The target is a type II toxin-antitoxin system HigB family toxin from Sphaerotilaceae.

Target sequence: MNVVSQTRLRLFWTTHPTAKGSLANWYRTVSHARWTCFADVRKTYNSADLVGNFVVFNIGDYFRVVVDIAYATRHVYIKHVFTHPEYERWNP

Starting minibinder: QSPRERDEERVAAQLAALLLKRIGQGKPVGVEEFDPDDLSAVLLAAVRSEASDEEVERFATLALAHFSRRGVDSPKLREARRALERRRAQ

Co-folded model of the target and the binder:
């Protein structure tokens, strides 16, 4: 998938250095993935959830990545990167 | 300019401000790990920022050295270089 963009991940892990390894791994995995539907996403990340029009990834126990996926154009748009408490405030 | 492009510019400006602050604190900024287009966008945002000329030049030195080492040349990088030259001429 074409992931837009690594800049949001870098913004987050610059202030949350414990997230860097897992988010960098997520970015690499998604960048090489060829998802055509949500079932394909779940084959790669079995804990991925649909929340409205967003896909939410659990990255370790403490981090969440919220994306919008355009399957037809193979784009993944990073909308939010959260700690668990930040995610709970966004999606209570 | 599309809503997505405006959003990415806003994020690039936020990251640039954060990295310029870290340069002023003597902290690492990790330019070697950037995708080239992302680093180009962040450099352009840094050059357009309200940060000191010293901080902007230190970041630009790191970023341009990284591009040179990788042999990168792109429209976004050329835009960032032109903006840096304009800033230096003021």
């Amino acid at each position: 998938m074409n992931v837009v963009s690594q800049t949001r991940l870098r913004l987050f892990w610059t202030t949350h250095p414990t997230a860097k390894g897992s988010l960098a791994n997520w970015y690499r995995t998604v960048s090489h993935a060829r998802w055509t539907c949500f079932a394909d996403v779940r084959k790669t990340y079995n804990s991925a959830d649909l929340v409205g029009n967003f896909v939410v990834f659990n990255i370790g126990d403490y981090f969440r990545v919220v994306v919008d996926i355009a399957y037809a154009t193979r784009h993944v748009y990073i909308k939010h990167v959260f700690t668990h408490p930040e995610y709970e405030r966004w999606n209570p | 300019q599309s809503p997505r492009e405006r959003d990415e510019e806003r994020v690039a400006a936020q990251l640039a401000a954060l990295l310029l602050k870290r340069i002023g604190q003597g902290k690492p900024v990790g330019v070697e790990e950037f995708d080239p287009d992302d680093l180009s966008a962040v450099l352009l945002a840094a050059v357009r920022s309200e940060a000191s000329d010293e901080e902007v030049e230190r970041f630009a030195t790191l970023a341009l050295a990284h591009f040179s080492r990788r042999g990168v040349d792109s429209p976004k990088l050329r835009e960032a270089r032109r903006a840096l030259e304009r800033r230096r001429a003021q």

All structures and binding outcomes described here were computed, and none was measured.

In the first mutant, E8M/L15I, predicted recognition of the target was far poorer than in the starting design. Both positions lay in the binder's first helix, where E8 had rested against target V4 and hydrogen-bonded to S5, while L15 had nestled among target T7, R10 and L11. Methionine gave up the carboxylate, and isoleucine moved a branch closer to the backbone. The mutant could not be placed reliably on the target, and either mutation might have been responsible.

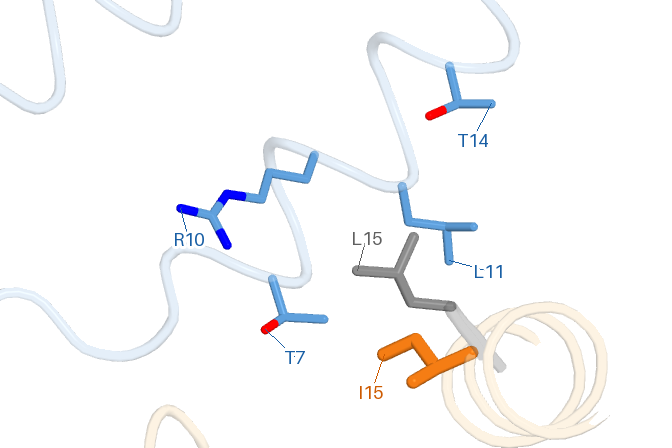
L15I is shown with target T7, R10, L11 and T14, with the old side chain in gray, the new one in orange and target residues in blue. Throughout, dashed lines are the polar contacts of just the one model drawn; the text goes by what most predictions agree on, which may be fewer bonds.

Our calculations indicated that E8K/D38L strongly disfavored complex formation. Lysine reversed the charge at binder position 8, beside target V4 and S5. Leucine replaced an aspartate in the second helix that had only grazed target S5, Q6 and T7. No dependable complex emerged. Each mutation removed an acid facing a stretch of target that carried R8 and R10, so a poorer charge match was one possible cause.

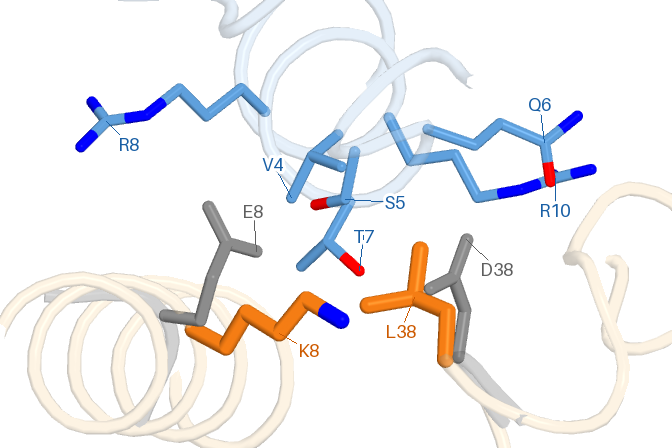
E8K/D38L is overlaid on the earlier design's pose, near target V4, S5, Q6, T7, R8 and R10.

The L18W mutant was expected to bind much less avidly than the best design so far, still the starting one. Binder L18, farther along the first helix, had lain against T14 and T15 of the target's helix. With tryptophan, the binding arrangement became uncertain. Threonines offer only small nonpolar patches, which may have suited a leucine better than a broad, rigid ring.

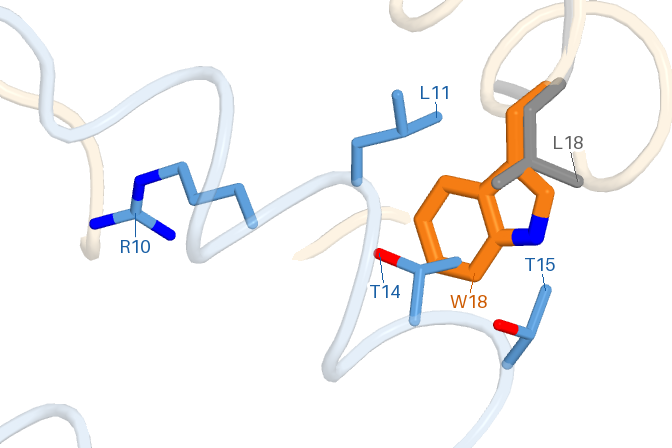
L18W is overlaid on the earlier design's pose, beside target R10, L11, T14 and T15.

Computed binding placed E33Q/D35E far below the best design so far. In the binder's loop, E33 had formed salt bridges with target R10 and K20 and a backbone hydrogen bond with R10, while D35 had made a backbone hydrogen bond with target Q6. The mutant had no well-defined position on the target. Glutamine keeps the shape of glutamate without its charge, making lost salt bridges a plausible cause, although the pair alone could not establish that.

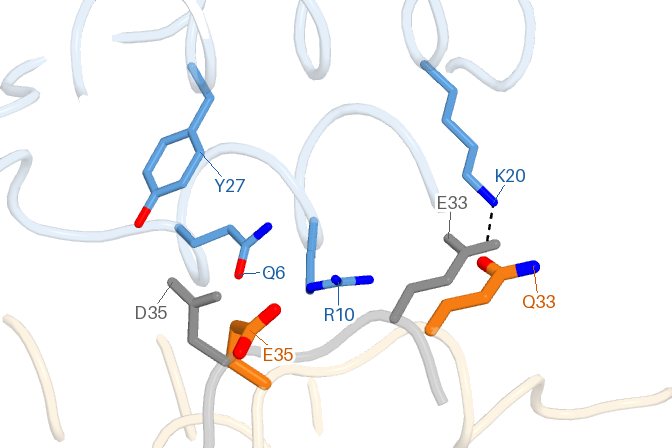
E33Q/D35E is shown with target Q6, R10, K20 and Y27.

When L18P was set against the best design so far, its predicted binding was greatly inferior. The leucine that had covered target T14 and T15 was gone, and no trustworthy complex took shape. Proline reaches less far and lacks the backbone hydrogen needed for helical hydrogen bonding, so it may also have distorted the binder's first helix.

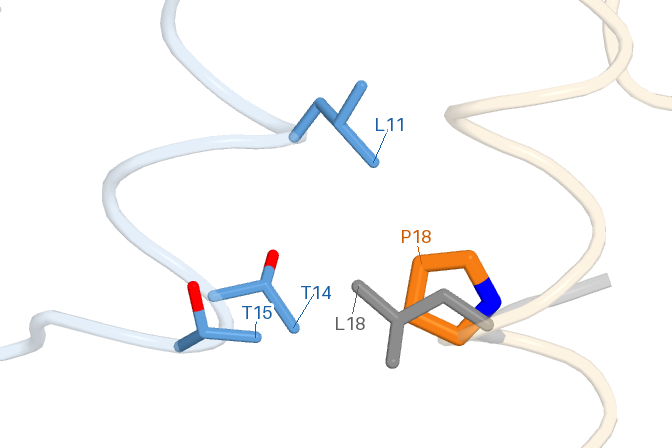
L18P is overlaid on the earlier design's pose, next to target L11, T14 and T15.

In the E8A mutant, modelled recognition of the target was much poorer. Alanine could neither reproduce the hydrogen bond to target S5 nor offer much surface to V4, and the binder's placement became unreliable. Because alanine fits helices well and is too small to crowd its neighbors, this result suggested that the glutamate side chain itself had been contributing.

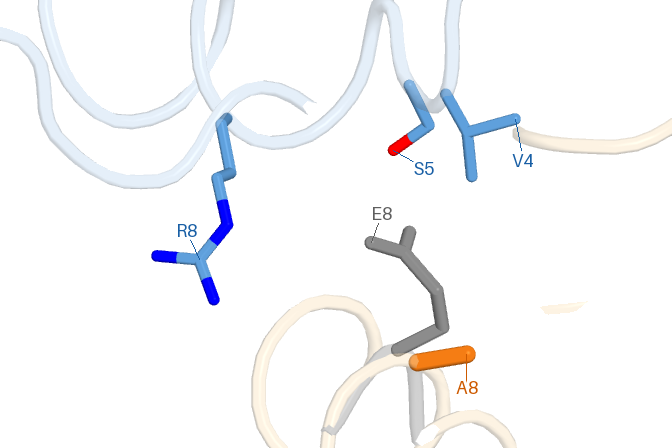
E8A is overlaid on the earlier design's pose, near target V4, S5 and R8.

The calculations indicated that Q14E/L18W weighed heavily against complex formation. Binder Q14, in the first helix, had leaned on target L11, and glutamate put a charge beside that nonpolar side chain. Tryptophan again replaced the leucine facing target T14 and T15. No convincing complex was obtained. Since L18W had fared very poorly alone, this showed only that Q14E did not rescue it.

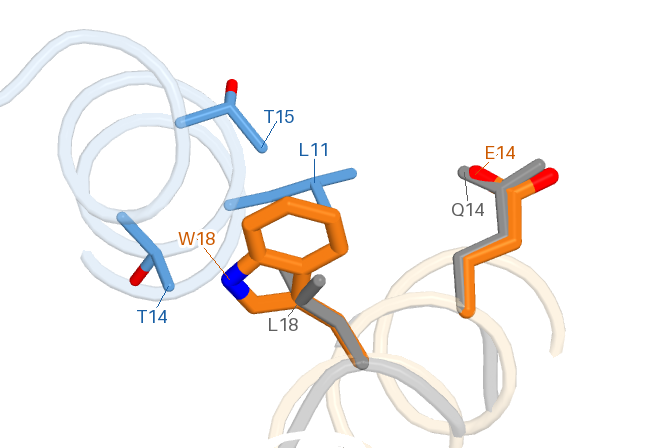
Q14E/L18W is overlaid on the earlier design's pose, with target L11, T14 and T15.

The E33W mutant was predicted to bind less avidly than the best design so far. Here the complex remained interpretable. The tryptophan kept the backbone hydrogen bond with target R10 and lay against R10 and K20, but the salt bridges to both were lost. Binder G30 gained a backbone hydrogen bond with target R10, and binder D35 settled against target Q6. These additions apparently did not make up for the missing charge pairing.

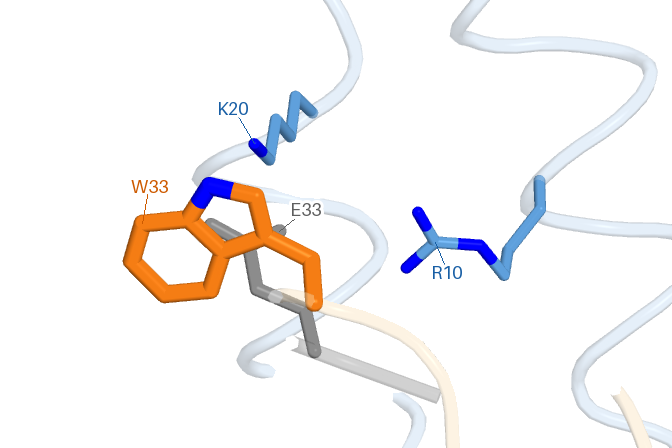
E33W is shown with target R10 and K20.

The prediction for L18K put it below the best design so far, though by less than the earlier substitutions at this position. Lysine has a flexible hydrocarbon stem, but it ends in a charge and lacks the branched tip that leucine had presented to target T14 and T15. The complex was too uncertain to explain why the drop was smaller.

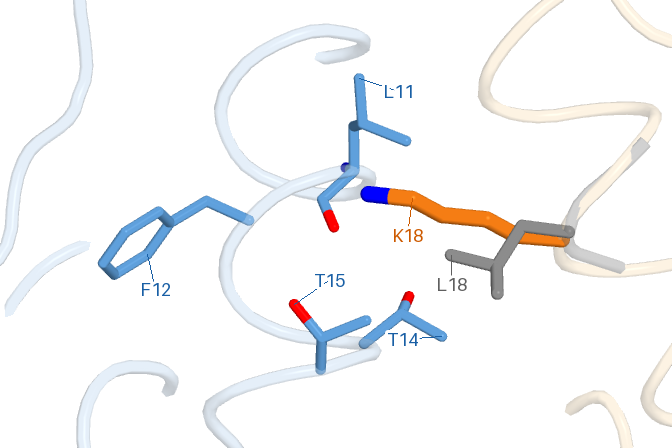
L18K is overlaid on the earlier design's pose, near target L11, F12, T14 and T15.

Compared with the best design so far, V11F/F34I was far inferior in computed binding. Binder V11, in the first helix, had fitted against target T7 and R8, and F34, in the loop, had rested on target R10. The mutations enlarged the first side chain and made the second smaller and nonaromatic. With no reliable structure of the complex, crowding at 11 could not be distinguished from lost coverage at 34.

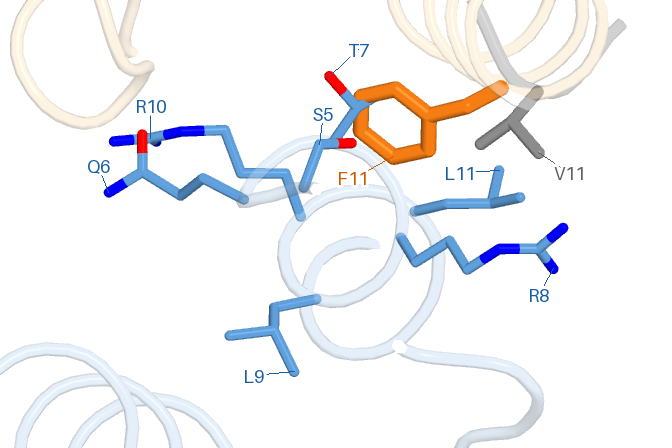
V11F is overlaid on the earlier design's pose, beside target residues S5 through L11.

In the E8I/L15F mutant, predicted recognition fell sharply. Isoleucine could not hydrogen-bond to target S5 as binder E8 had, and phenylalanine brought a ring into the space among target T7, R10 and L11. The binder found no settled placement. Given the E8A result, losing the glutamate might have been enough, which left the effect of L15F open.

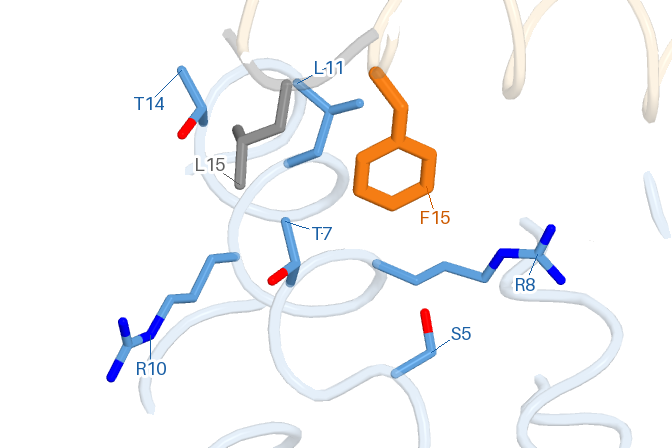
L15F from this pair is shown with target S5, T7, R8, R10, L11 and T14.

Our calculations indicated that L15F alone also strongly disfavored the complex. Even with binder E8 retained, no credible arrangement was found. Leucine had fitted among target T7, R10 and L11, which run along about one helical turn. Phenylalanine is similarly hydrophobic but larger and flatter, so the problem was probably one of shape.

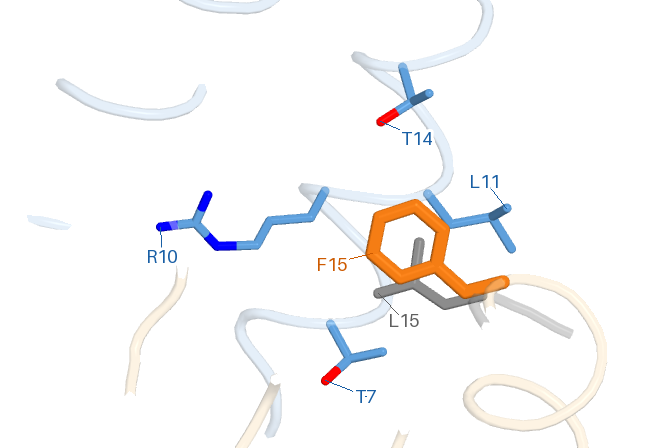
L15F is shown with target T7, R10, L11 and T14.

The L18F mutant was expected to bind far less avidly than the best design so far. The contact with target T14 and T15 could no longer be modelled with confidence. Two aromatic residues, a proline and a lysine had now all fallen short at binder position 18, suggesting that it favored leucine's combination of moderate size, nonpolar surface and ease in a helix.

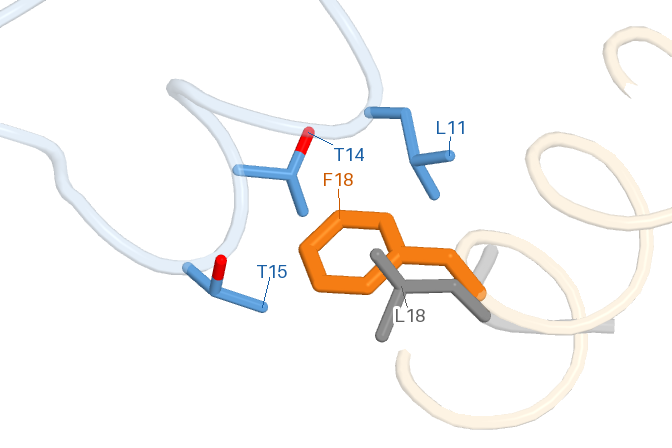
L18F is overlaid on the earlier design's pose, next to target L11, T14 and T15.

Modelling placed E8S/V11Q far beneath the best design so far. Serine can form hydrogen bonds, but it is uncharged and may have been too short to reach target V4 and S5 from binder position 8. Glutamine put a longer, polar side chain where valine had met target T7 and R8. The resulting complex was ill-defined, and the two effects could not be separated.

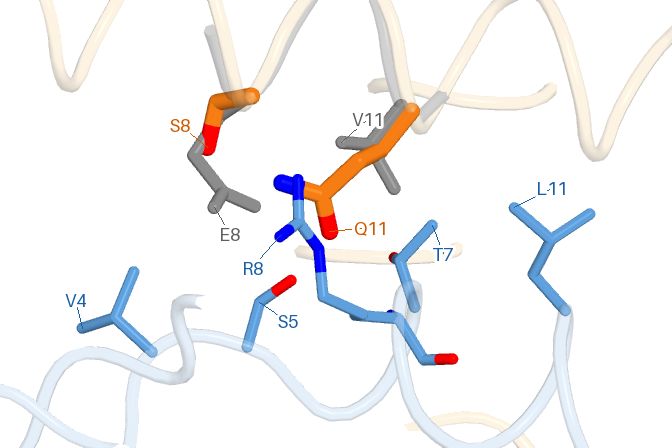
E8S/V11Q is shown with target V4, S5, T7, R8 and L11.

When L15I alone was set against the best design so far, its predicted binding was much weaker, and its position on the target was doubtful. Isoleucine has the same atoms as leucine but branches nearer the backbone and is less suited to helices. Together with L15F, this suggested that the site among target T7, R10 and L11 selected for a particular shape as well as hydrophobicity.

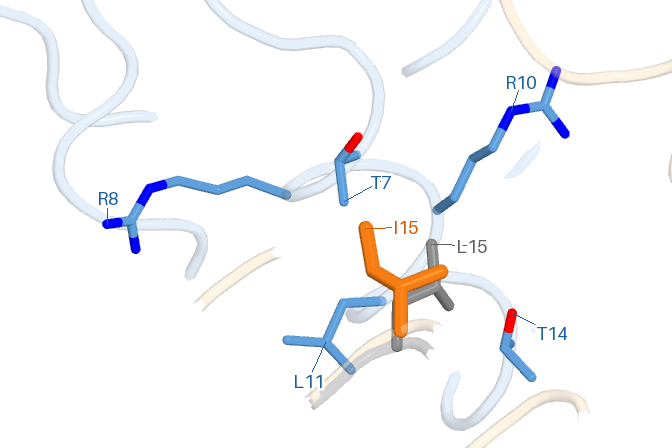
L15I is overlaid on the earlier design's pose, with target T7, R8, R10, L11 and T14.

In the D35E mutant, predicted recognition of the target was better, and it became the best design so far. This binder loop residue gave up its backbone hydrogen bond with target Q6 and instead lay against target Y27 and hydrogen-bonded to it. The extra methylene presumably supplied the reach. The result also pointed to E33Q, alone or in combination, as the liability in E33Q/D35E.

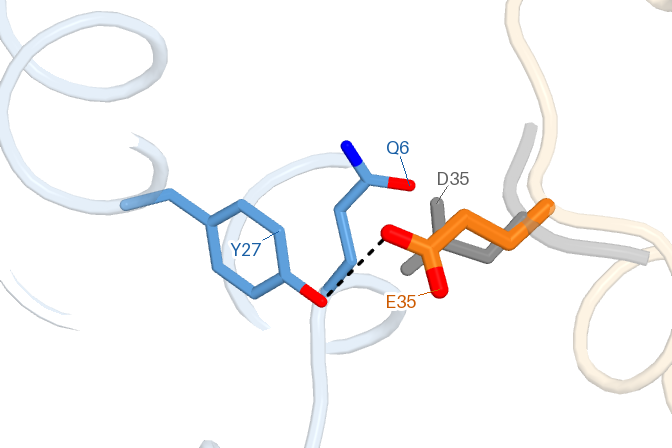
D35E is shown with target Q6 and Y27.

Our calculations indicated that R4E/F34M, added to the D35E design, favored complex formation, and both mutations were carried forward. Binder R4, early in the first helix, had formed a salt bridge with target D68 and rested on Y77. Glutamate kept only the Y77 contact. In the loop, methionine lay along target R10 as phenylalanine had, perhaps conforming more easily to the arginine's stem. The contacts did not explain the gain, and neither mutation could be credited alone.

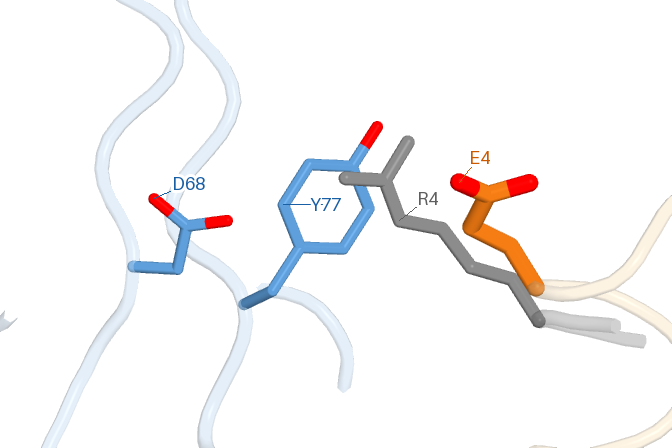
R4E is shown with target D68 and Y77.

The D38E mutant was expected to bind more avidly than the best design so far, and took its place. From the binder's second helix, aspartate had only brushed target S5, Q6 and T7. Glutamate hydrogen-bonded to T7, formed a salt bridge with R10 and fitted against both, probably because it carried the same charge farther out. Binder E35 lost its hydrogen bond to target Y27, so that bond was apparently dispensable in this setting.

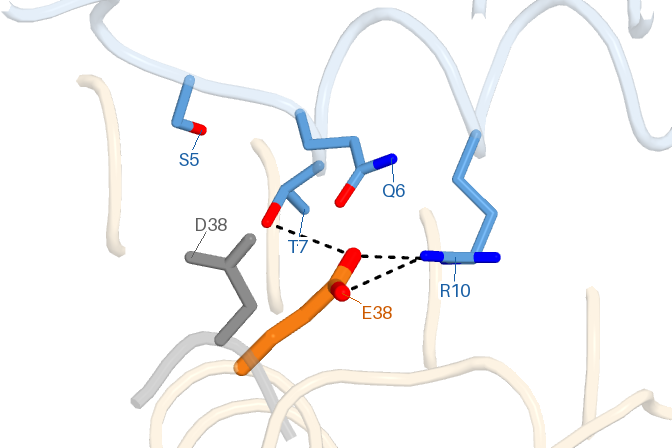
D38E is shown with target S5, Q6, T7 and R10.

Computed binding put E8R/M34I far below the best design so far, and neither mutation was kept. Arginine reversed the charge of the binder residue that had engaged target V4 and S5, while isoleucine shortened and stiffened the side chain lying on target R10. No dependable complex remained. The outcome matched every earlier replacement of E8, although M34I may have contributed.

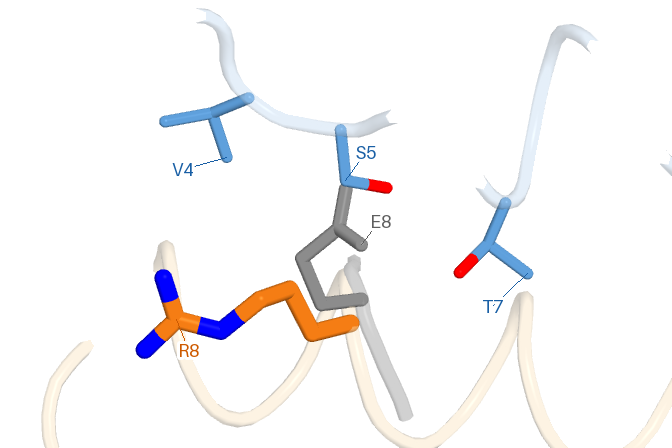
E8R is shown with target V4, S5 and T7.

The best design overall was R4E/F34M/D35E/D38E, which had a confidently modelled interface and was predicted to bind far better than the starting design.

Final sequence: QSPEERDEERVAAQLAALLLKRIGQGKPVGVEEMEPDELSAVLLAAVRSEASDEEVERFATLALAHFSRRGVDSPKLREARRALERRRAQ

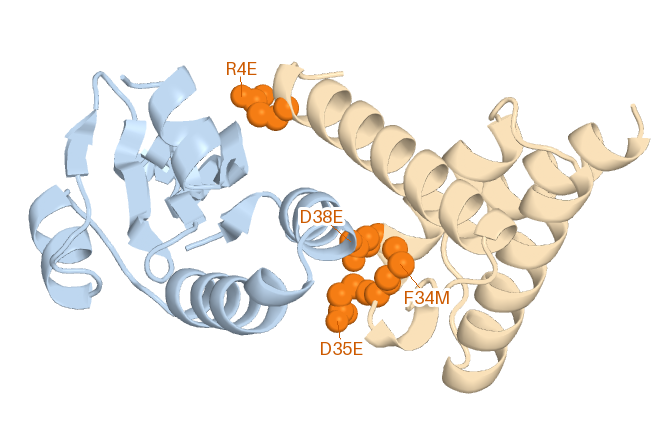
The whole final complex is shown with the target in pale blue, the binder in pale orange and the side chains that differ from the start as orange spheres.

The predictions favored a binder whose first helix lay closely along the target from V4 to T15. They favored glutamate at binder position 8 for target V4 and S5, leucine at 15 for target T7, R10 and L11, and leucine at 18 for target T14 and T15. Binder V11 against target T7 and R8, and Q14 against target L11, were also retained, though they were changed only in pairs. The final model included a salt bridge from binder D7 to target R8 and a contact from binder R22 to target T14, neither tested by mutation.

Around target R10, the predictions favored acids with enough reach. In the final model, binder E38 paired with target R10 and hydrogen-bonded to T7, while binder E33 paired with target K20 and kept its backbone hydrogen bond with R10. Binder M34 covered R10 and E4 met target Y77, but these two were supported only together. Glutamate at 35 had helped when introduced, although its contact with target Y27 did not persist.

The predictions argued against removing the acid at binder position 8 or 33, against aromatic rings at 15 or 18, against isoleucine at 15, and against proline or lysine at 18. Isoleucine at 34 appeared only in pairs that fared poorly, so it remained suspect. Overall, they favored preserving the fit of the first helix and lengthening nearby acidic side chains to reach the target's polar groups.